# Side-chain preferences of a minibinder against an Enterobacteriaceae beta family protein

The target is a beta family protein from Enterobacteriaceae, or possibly one domain of it.

Target sequence: MSKYIPFLKAKSNETQALEELYKKDATIFTQITPFFDIPRESNNQTMENVLNKAHSFKKRLDNKALFKNMEFYIDNYDLDDEILIDGVEQYEYILSLFRDYLYIPVIGINRLEKHNKSVYDSLSINGGKLAIRLVAEDIESYKITKIHLLKMMAIIRI

Starting binder sequence: NYEELVEEAVEAVKERILEQAEEEPGEDEDLEEGRARILEKTTIDPYPDPKNGIFLISIHFFN

Here is the predicted structure of the unmutated complex.
Amino acid sequence: MSKYIPFLKAKSNETQALEELYKKDATIFTQITPFFDIPRESNNQTMENVLNKAHSFKKRLDNKALFKNMEFYIDNYDLDDEILIDGVEQYEYILSLFRDYLYIPVIGINRLEKHNKSVYDSLSINGGKLAIRLVAEDIESYKITKIHLLKMMAIIRI
Amino acid sequence: NYEELVEEAVEAVKERILEQAEEEPGEDEDLEEGRARILEKTTIDPYPDPKNGIFLISIHFFN
């Protein structure tokens, strides 16, 4: 079964567009797995900024029934990952917020160790799915990237 | 050529996952049986999107 992954910001226009597409042809959603990036809105991020963006996105999904049965990726790549949410690592918090959704978590070679670990710890809960996000810079320096990729993958126990 | 490099990354990930059979063999499994079990249950699919500068490798364990 082929799969299409539209890369979207986790914003209202994007979720509304998916809903409008669903209304026109619900059968295409067996073939679509959107990738949502939680958007960065401020150059000087705070815990409140991160919380507001994550919860706003959660609220938008909660208002649309189609997302309860749709798999999607969710990532905080654009956010300042040093920011803790009530003492909890940021991505761990975000994944817990979306625990009732069919999310696919994302790891990467440039993420905090705790970020990737929270994904590994969640595999039995989310059906055993994850994605590795590489960016153009990573591909362009692949010799170095391969070393980090293998180190990152060495932690995964299945 | 990013396509070739993405394919190399996929193979590296696949081989690292398959090394698990060597480290933690199943009961009464030899090496080839363990690799076959992991291959049967694991899906690895690349989704390159070079125009957005994003290259996903999606992995489904326990498939």

All structures and binding outcomes here are computational predictions, and none has been measured.

## The first helix and second strand

Round 1 introduces Q20S and L56F. In the binder's first helix, Gln20 lies against target Ile158 and hydrogen-bonds to its backbone, while Leu56, in the second strand, contacts target Ile5, Phe7, Phe35 and Arg133. The predicted effect on binding is a severe impairment. The variant cannot be placed reliably on the target. Serine may be too short to reach, or phenylalanine too bulky to fit.

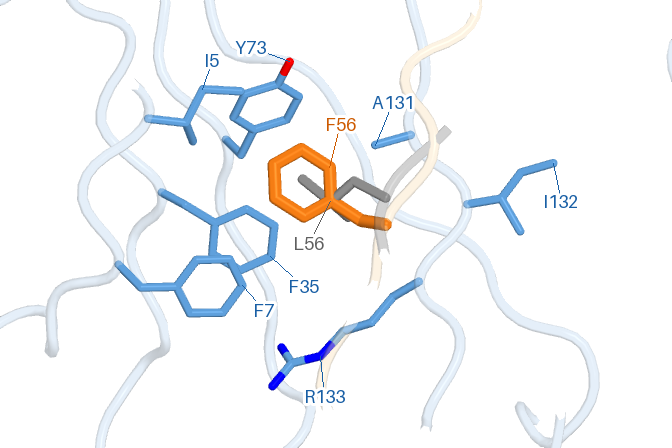
L56F near target Ile5, Phe7, Phe35 and Arg133, with the old side chain gray, the new one orange and target residues blue. These views use one predicted model apiece and draw its polar contacts as dashes; a bond that most other predictions lack is treated as absent in the text.

Round 2 makes L5I and V13F in the first helix, where Leu5 touches target Ile139 and Tyr142, and Val13 meets target Ile132, Leu149 and Met153. The pair seems to diminish predicted affinity sharply. The new isoleucine keeps its partners, but Phe13 retains only Met153, and binder Glu8 loses a hydrogen bond to target Tyr142. A ring in place of the compact valine may push the helix off its seat.

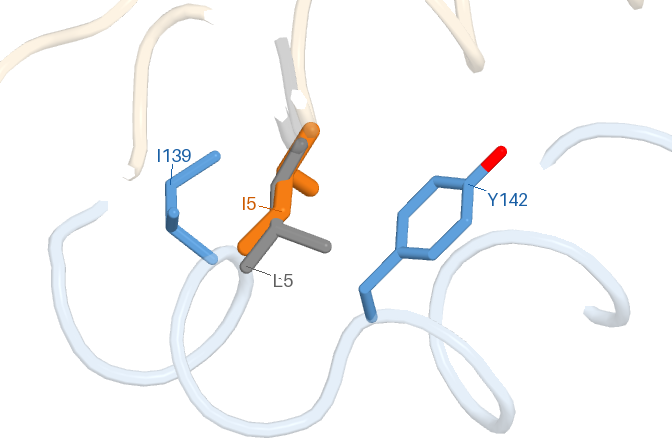
L5I beside target Ile139 and Tyr142.

Round 3 changes the second strand with I54Y and F55M. Ile54 contacts target Phe7 and Arg133, while Phe55 covers target Leu134, Val135, Ala136 and Ile139. Set against the parent sequence, the variant's computed affinity comes out behind. Tyr54 trades Arg133 for Val135. Met55 keeps the backbone hydrogen bond to Leu134 but loses Val135 and Ala136, suggesting that a flexible chain covers this patch less well than a ring.

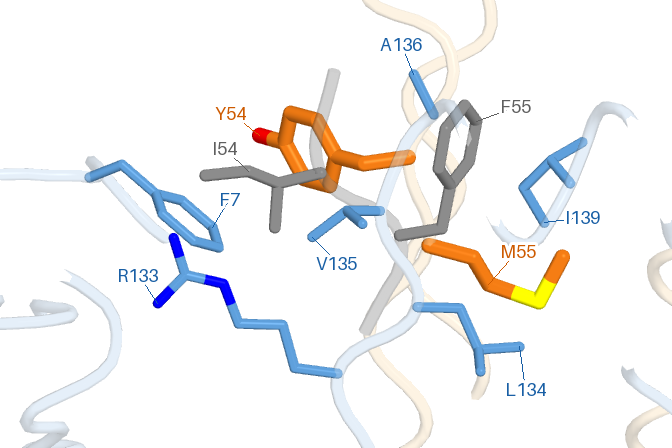
I54Y and F55M among target Phe7, Arg133, Leu134, Val135, Ala136 and Ile139.

Round 4 pairs V6L with L56I. Val6, in the first helix, only grazes target Ile139, and Leu56 sits among target Ile5, Phe7, Phe35 and Arg133. This variant is predicted to bind more tightly and becomes the parent sequence, so both mutations carry forward. Leu6 brushes Leu134 as well as Ile139, Ile56 rests mainly against Phe35, and binder Tyr2 and Tyr47 gain contacts with target Glu140 and Tyr4, respectively. The benefit may come from a small reseating of the binder.

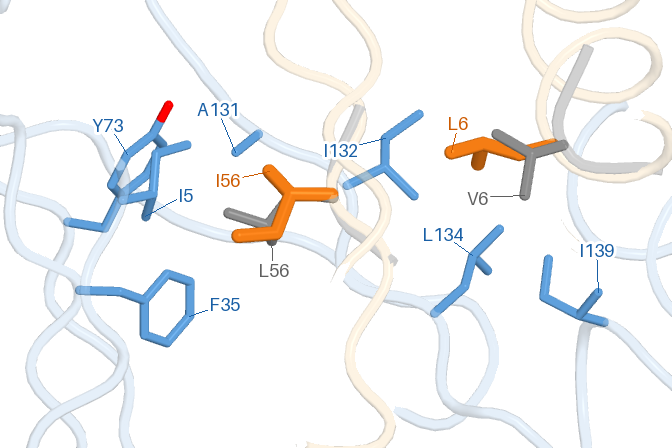
V6L and L56I near target Phe35, Leu134 and Ile139.

Round 5 tests I54L and I56L. Both isoleucines contact target Phe35, and Ile54 also reaches Phe7 and Arg133. Modelled affinity is neither gained nor lost, and the parent sequence stays. Leu54 keeps the same partners, while Leu56 adds target Ile5, Tyr73 and Arg133. Either isomer appears to suit these sites, which hints that V6L mattered more in round 4.

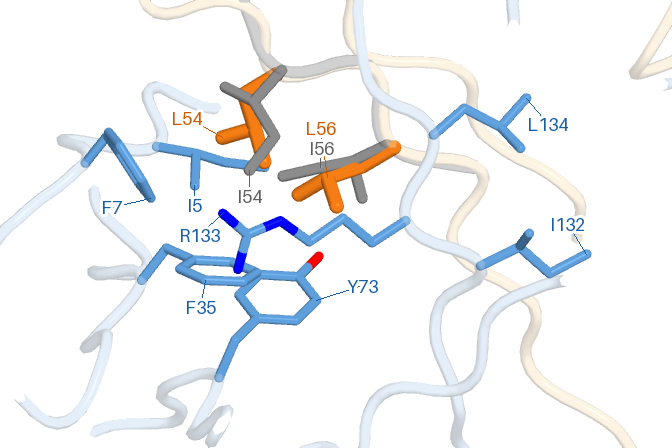
I54L and I56L near target Ile5, Phe7, Phe35, Tyr73 and Arg133.

## The paired strand and its flanks

Round 6 places G53W and I59E in the second strand. Gly53 lightly touches target Leu134, Val135 and Ala136, while Ile59 pairs with the backbone of target Leu130 and contacts Leu130 and Ile132. The prediction is a major impairment of binding. No dependable complex emerges. Burying a charge among hydrophobic residues is probably costly, and tryptophan may crowd the glycine's site.

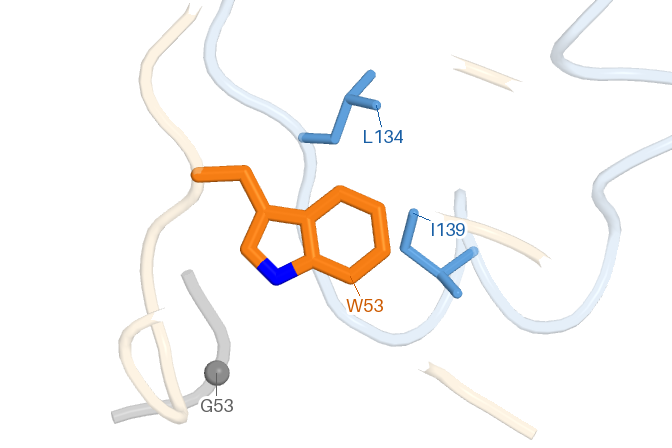
G53W, laid onto the earlier design's pose, beside target Leu134 and Ile139.

Round 7 combines N52D and F55E. The binder's loop residue Asn52 touches target Phe7, and Phe55 covers the patch from target Leu134 to Ile139. These mutations seem to diminish computed affinity greatly. The binding arrangement becomes uncertain, plausibly because a carboxylate replaces a ring on a nonpolar surface, although Asp52 may contribute.

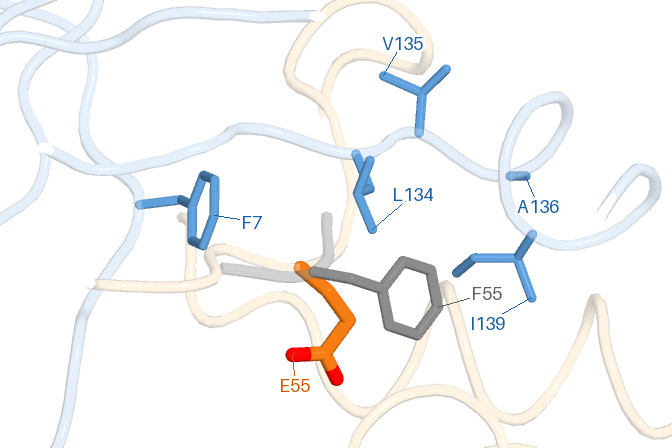
F55E near target Leu134, Val135, Ala136 and Ile139.

Round 8 alters binder loop residues with N52A and F62H. Asn52 contacts target Phe7, and Phe62 contacts target Ile158. The variant's predicted affinity comes out even with that of the parent sequence, which is retained. Neither new residue keeps a persistent contact, so these peripheral interactions appear dispensable.

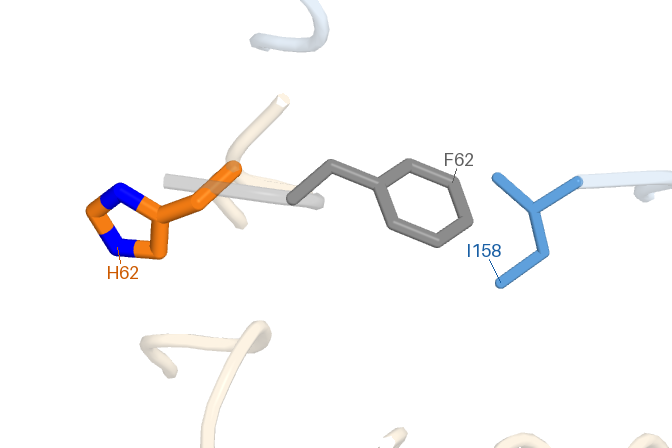
F62H beside target Ile158.

Round 9 makes R16M and Q20V in the first helix. Arg16 lies along target Met153 and Ala154, and Gln20 hydrogen-bonds to the backbone of target Ile156 and Ile158. The variant is expected to bind less tightly than the parent sequence. Both new residues touch Met153 and Ile156, and Val20 also meets target Arg157, but valine's side chain cannot hydrogen-bond. Farther along the helix, binder Glu8 and Ala9 lose contacts with target Tyr142. New hydrophobic contacts apparently fail to repay these losses.

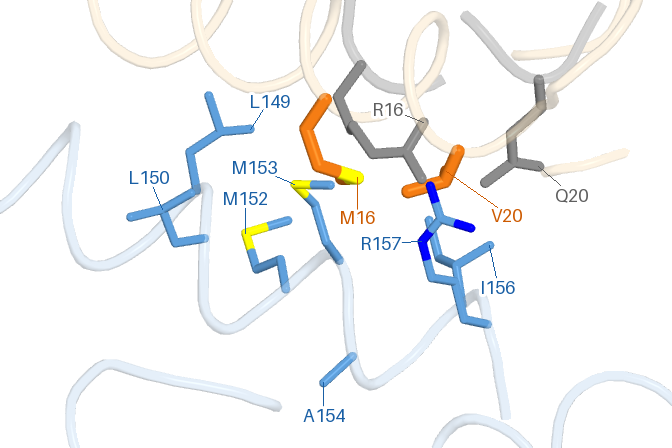
R16M and Q20V near target Met153, Ala154, Ile156 and Arg157.

Round 10 introduces L6F and I59Q. Binder Leu6 brushes target Leu134 and Ile139, and Ile59 rests against target Leu130 and Ile132. As a result, much predicted affinity is lost. The model finds no trustworthy placement. Together with round 6, this suggests that position 59 rejects polar groups even when uncharged, though each test includes a bulky mutation elsewhere.

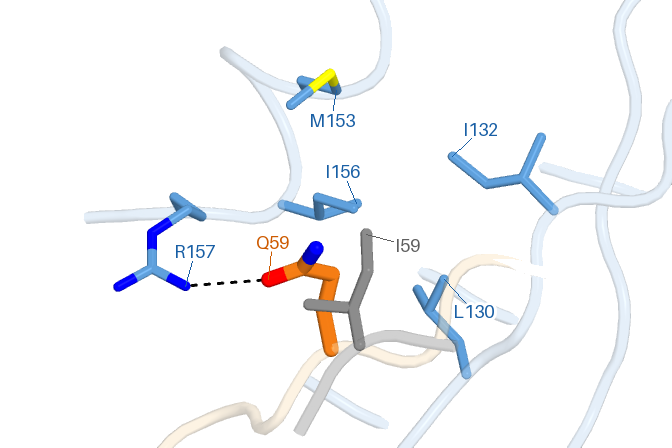
I59Q near target Leu130, Ile132 and Met153.

Round 11 joins Y2R with F55M. At the start of the first helix, Tyr2 contacts target Ile139 and hydrogen-bonds to Glu140, while Phe55 meets Ile139 from the strand. A large impairment of binding is predicted. Arg2 makes no lasting contact despite the nearby glutamate, and Met55 again loses target Val135 and Ala136. Removing both rings around Ile139 may explain the larger loss than in round 3.

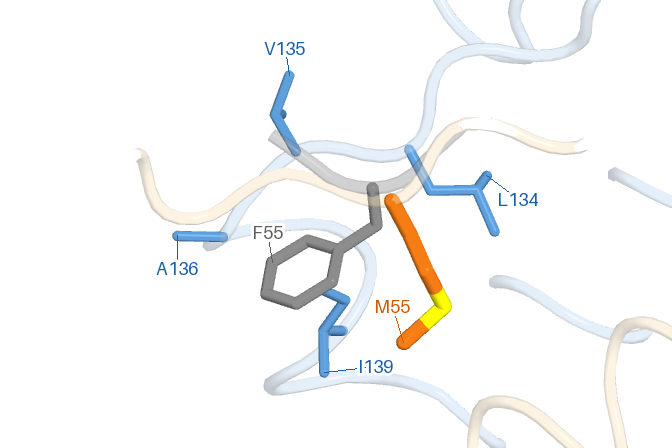
F55M beside target Leu134, Val135, Ala136 and Ile139.

## The second helix and the interface margins

Round 12 makes L31P and G34A in the binder's second helix, where neither original residue contacts the target consistently. The pair seems to enhance predicted affinity, and both mutations pass into the new parent sequence. The new residues also stay clear of the target. Elsewhere, binder Arg16 gains target Leu150 and Gln20 gains Ala154, but other contacts disappear, so the interface offers no clear explanation. Proline restricts the backbone and alanine favors helices more than glycine does, which might steady the fold.

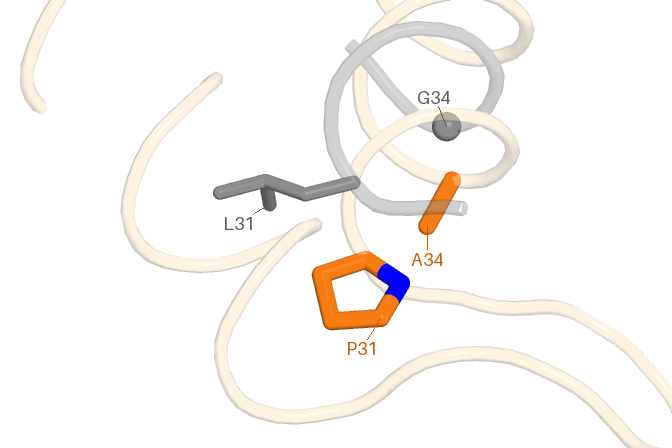
L31P and G34A, with no target residue close enough to be drawn.

Round 13 tests I17W and H60W. Ile17, in the first helix, touches target Met153. His60, ending the second strand, contacts target Lys129 and hydrogen-bonds to the backbone of Gly127. The variant's computed affinity comes out far behind. Trp17 reaches target Ile156 and Ile158 and hydrogen-bonds to the Met153 backbone, but binder Ala9, Arg16 and Gln20 lose contacts. Trp60 keeps Lys129 without the Gly127 bond. That lost bond, or a helix displaced by the larger ring, could be responsible.

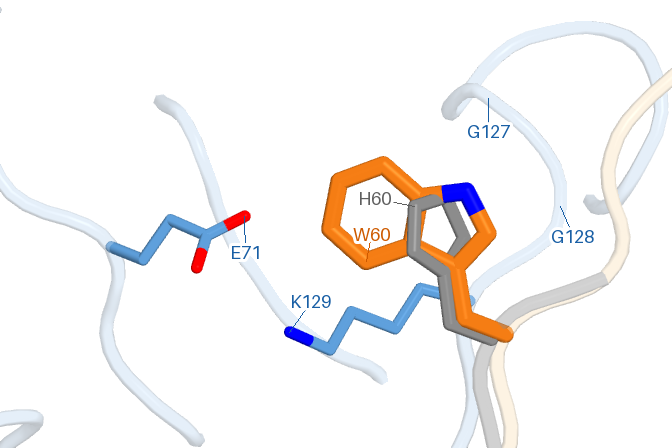
H60W near target Gly127, Gly128 and Lys129.

Round 14 pairs I54L with S58F in the second strand. Ile54 contacts target Phe7 and Arg133, and Ser58 hydrogen-bonds to target Tyr73. The variant is predicted to bind about as tightly as the parent sequence, which stays. Leu54 adds target Phe35, while Phe58 spreads over target Met1, Tyr73, Ile104 and Lys129. Its broader contact may simply offset the lost hydrogen bond.

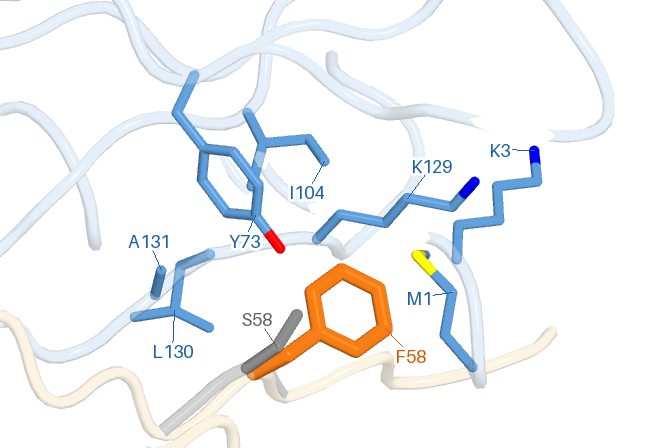
S58F among target Met1, Tyr73, Ile104 and Lys129.

Round 15 combines I56L and S58F. Binder Ile56 touches target Phe35 and Arg133, and Ser58 bonds to Tyr73. Predicted affinity is neither gained nor lost, so neither mutation is kept. Leu56 adds target Phe7, and Phe58 again meets Tyr73, Ile104 and Lys129. There appears to be room for a ring here, but no reward.

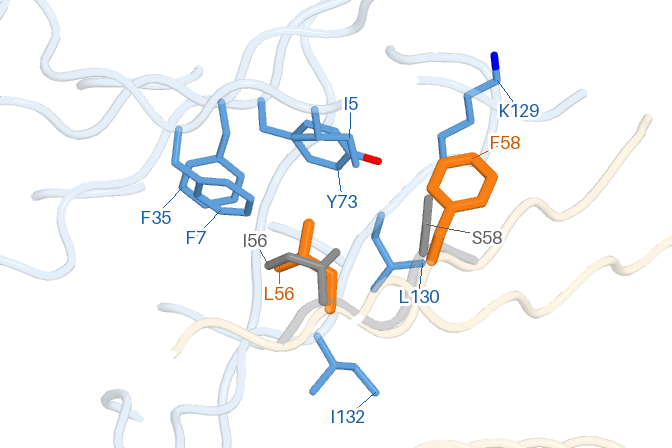
I56L and S58F near target Phe7, Phe35, Tyr73 and Lys129.

Round 16 introduces I38M and I54L. Ile38, in the second helix, has no regular target partner, while Ile54 contacts target Phe7 and Arg133. In the prediction this is a probable wash, leaving the parent sequence in place. Met38 only skims target Ile158 and Leu54 again adds Phe35, changes apparently too marginal to matter.

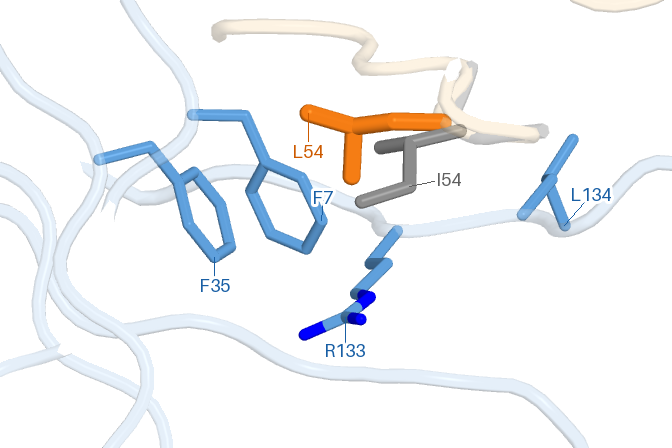
I54L beside target Phe7, Phe35 and Arg133.

Round 17 couples I38M with I56L. Binder Ile38 stands clear of the target, and Ile56 contacts target Phe35 and Arg133. The mutations seem to leave modelled affinity intact and are not adopted. Met38 again grazes target Ile158, and Leu56 adds target Ile5, supporting the view that leucine and isoleucine are interchangeable here.

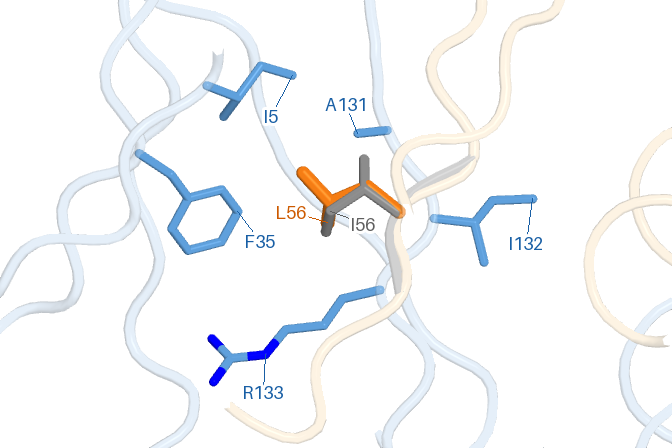
I56L near target Ile5, Phe35 and Arg133.

## The interface as a whole

The best design comes from round 12 and carries V6L, L31P, G34A and L56I. It has a confidently modelled interface and is predicted to bind better than the starting binder.

Final binder sequence: NYEELLEEAVEAVKERILEQAEEEPGEDEDPEEARARILEKTTIDPYPDPKNGIFIISIHFFN

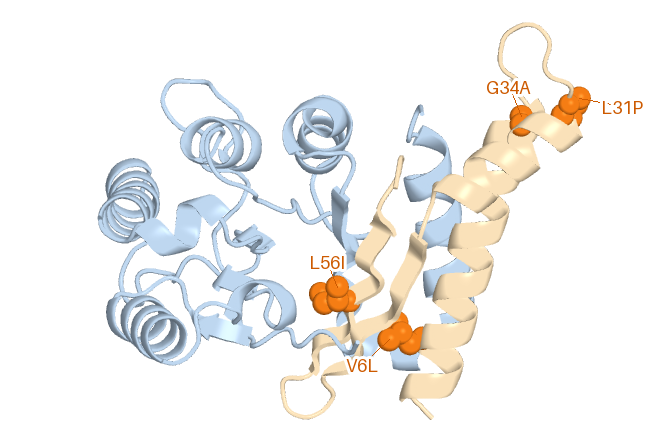
The whole final complex, with the target pale blue, the binder pale orange and side chains that differ from the start as orange spheres.

Because mutations were made in pairs, preferences at single positions remain inferences. The predictions favor a binder strand whose residues 55, 57, 59 and 61 pair with the backbone of target Leu134, Ile132, Leu130 and Gly128. Its side chains should be an aromatic ring at 55, a hydrophobic isoleucine at 59, and leucine or isoleucine at 54 and 56. Position 58 accepts serine or phenylalanine, and 52 and 62 appear less demanding.

In the binder's first helix, the predictions favor Tyr2 and Leu5 against target Ile139, leucine at 6, compact aliphatic residues at 13 and 17 facing target Met153, and long polar side chains at 16 and 20. Proline at 31 and alanine at 34 are favored together, away from the interface. The changes to avoid are polar groups at 55 or 59, loss of the rings at 2 and 55, loss of the hydrogen bonds from Gln20 or His60, and large aromatics at 6, 13, 17, 53 or 56.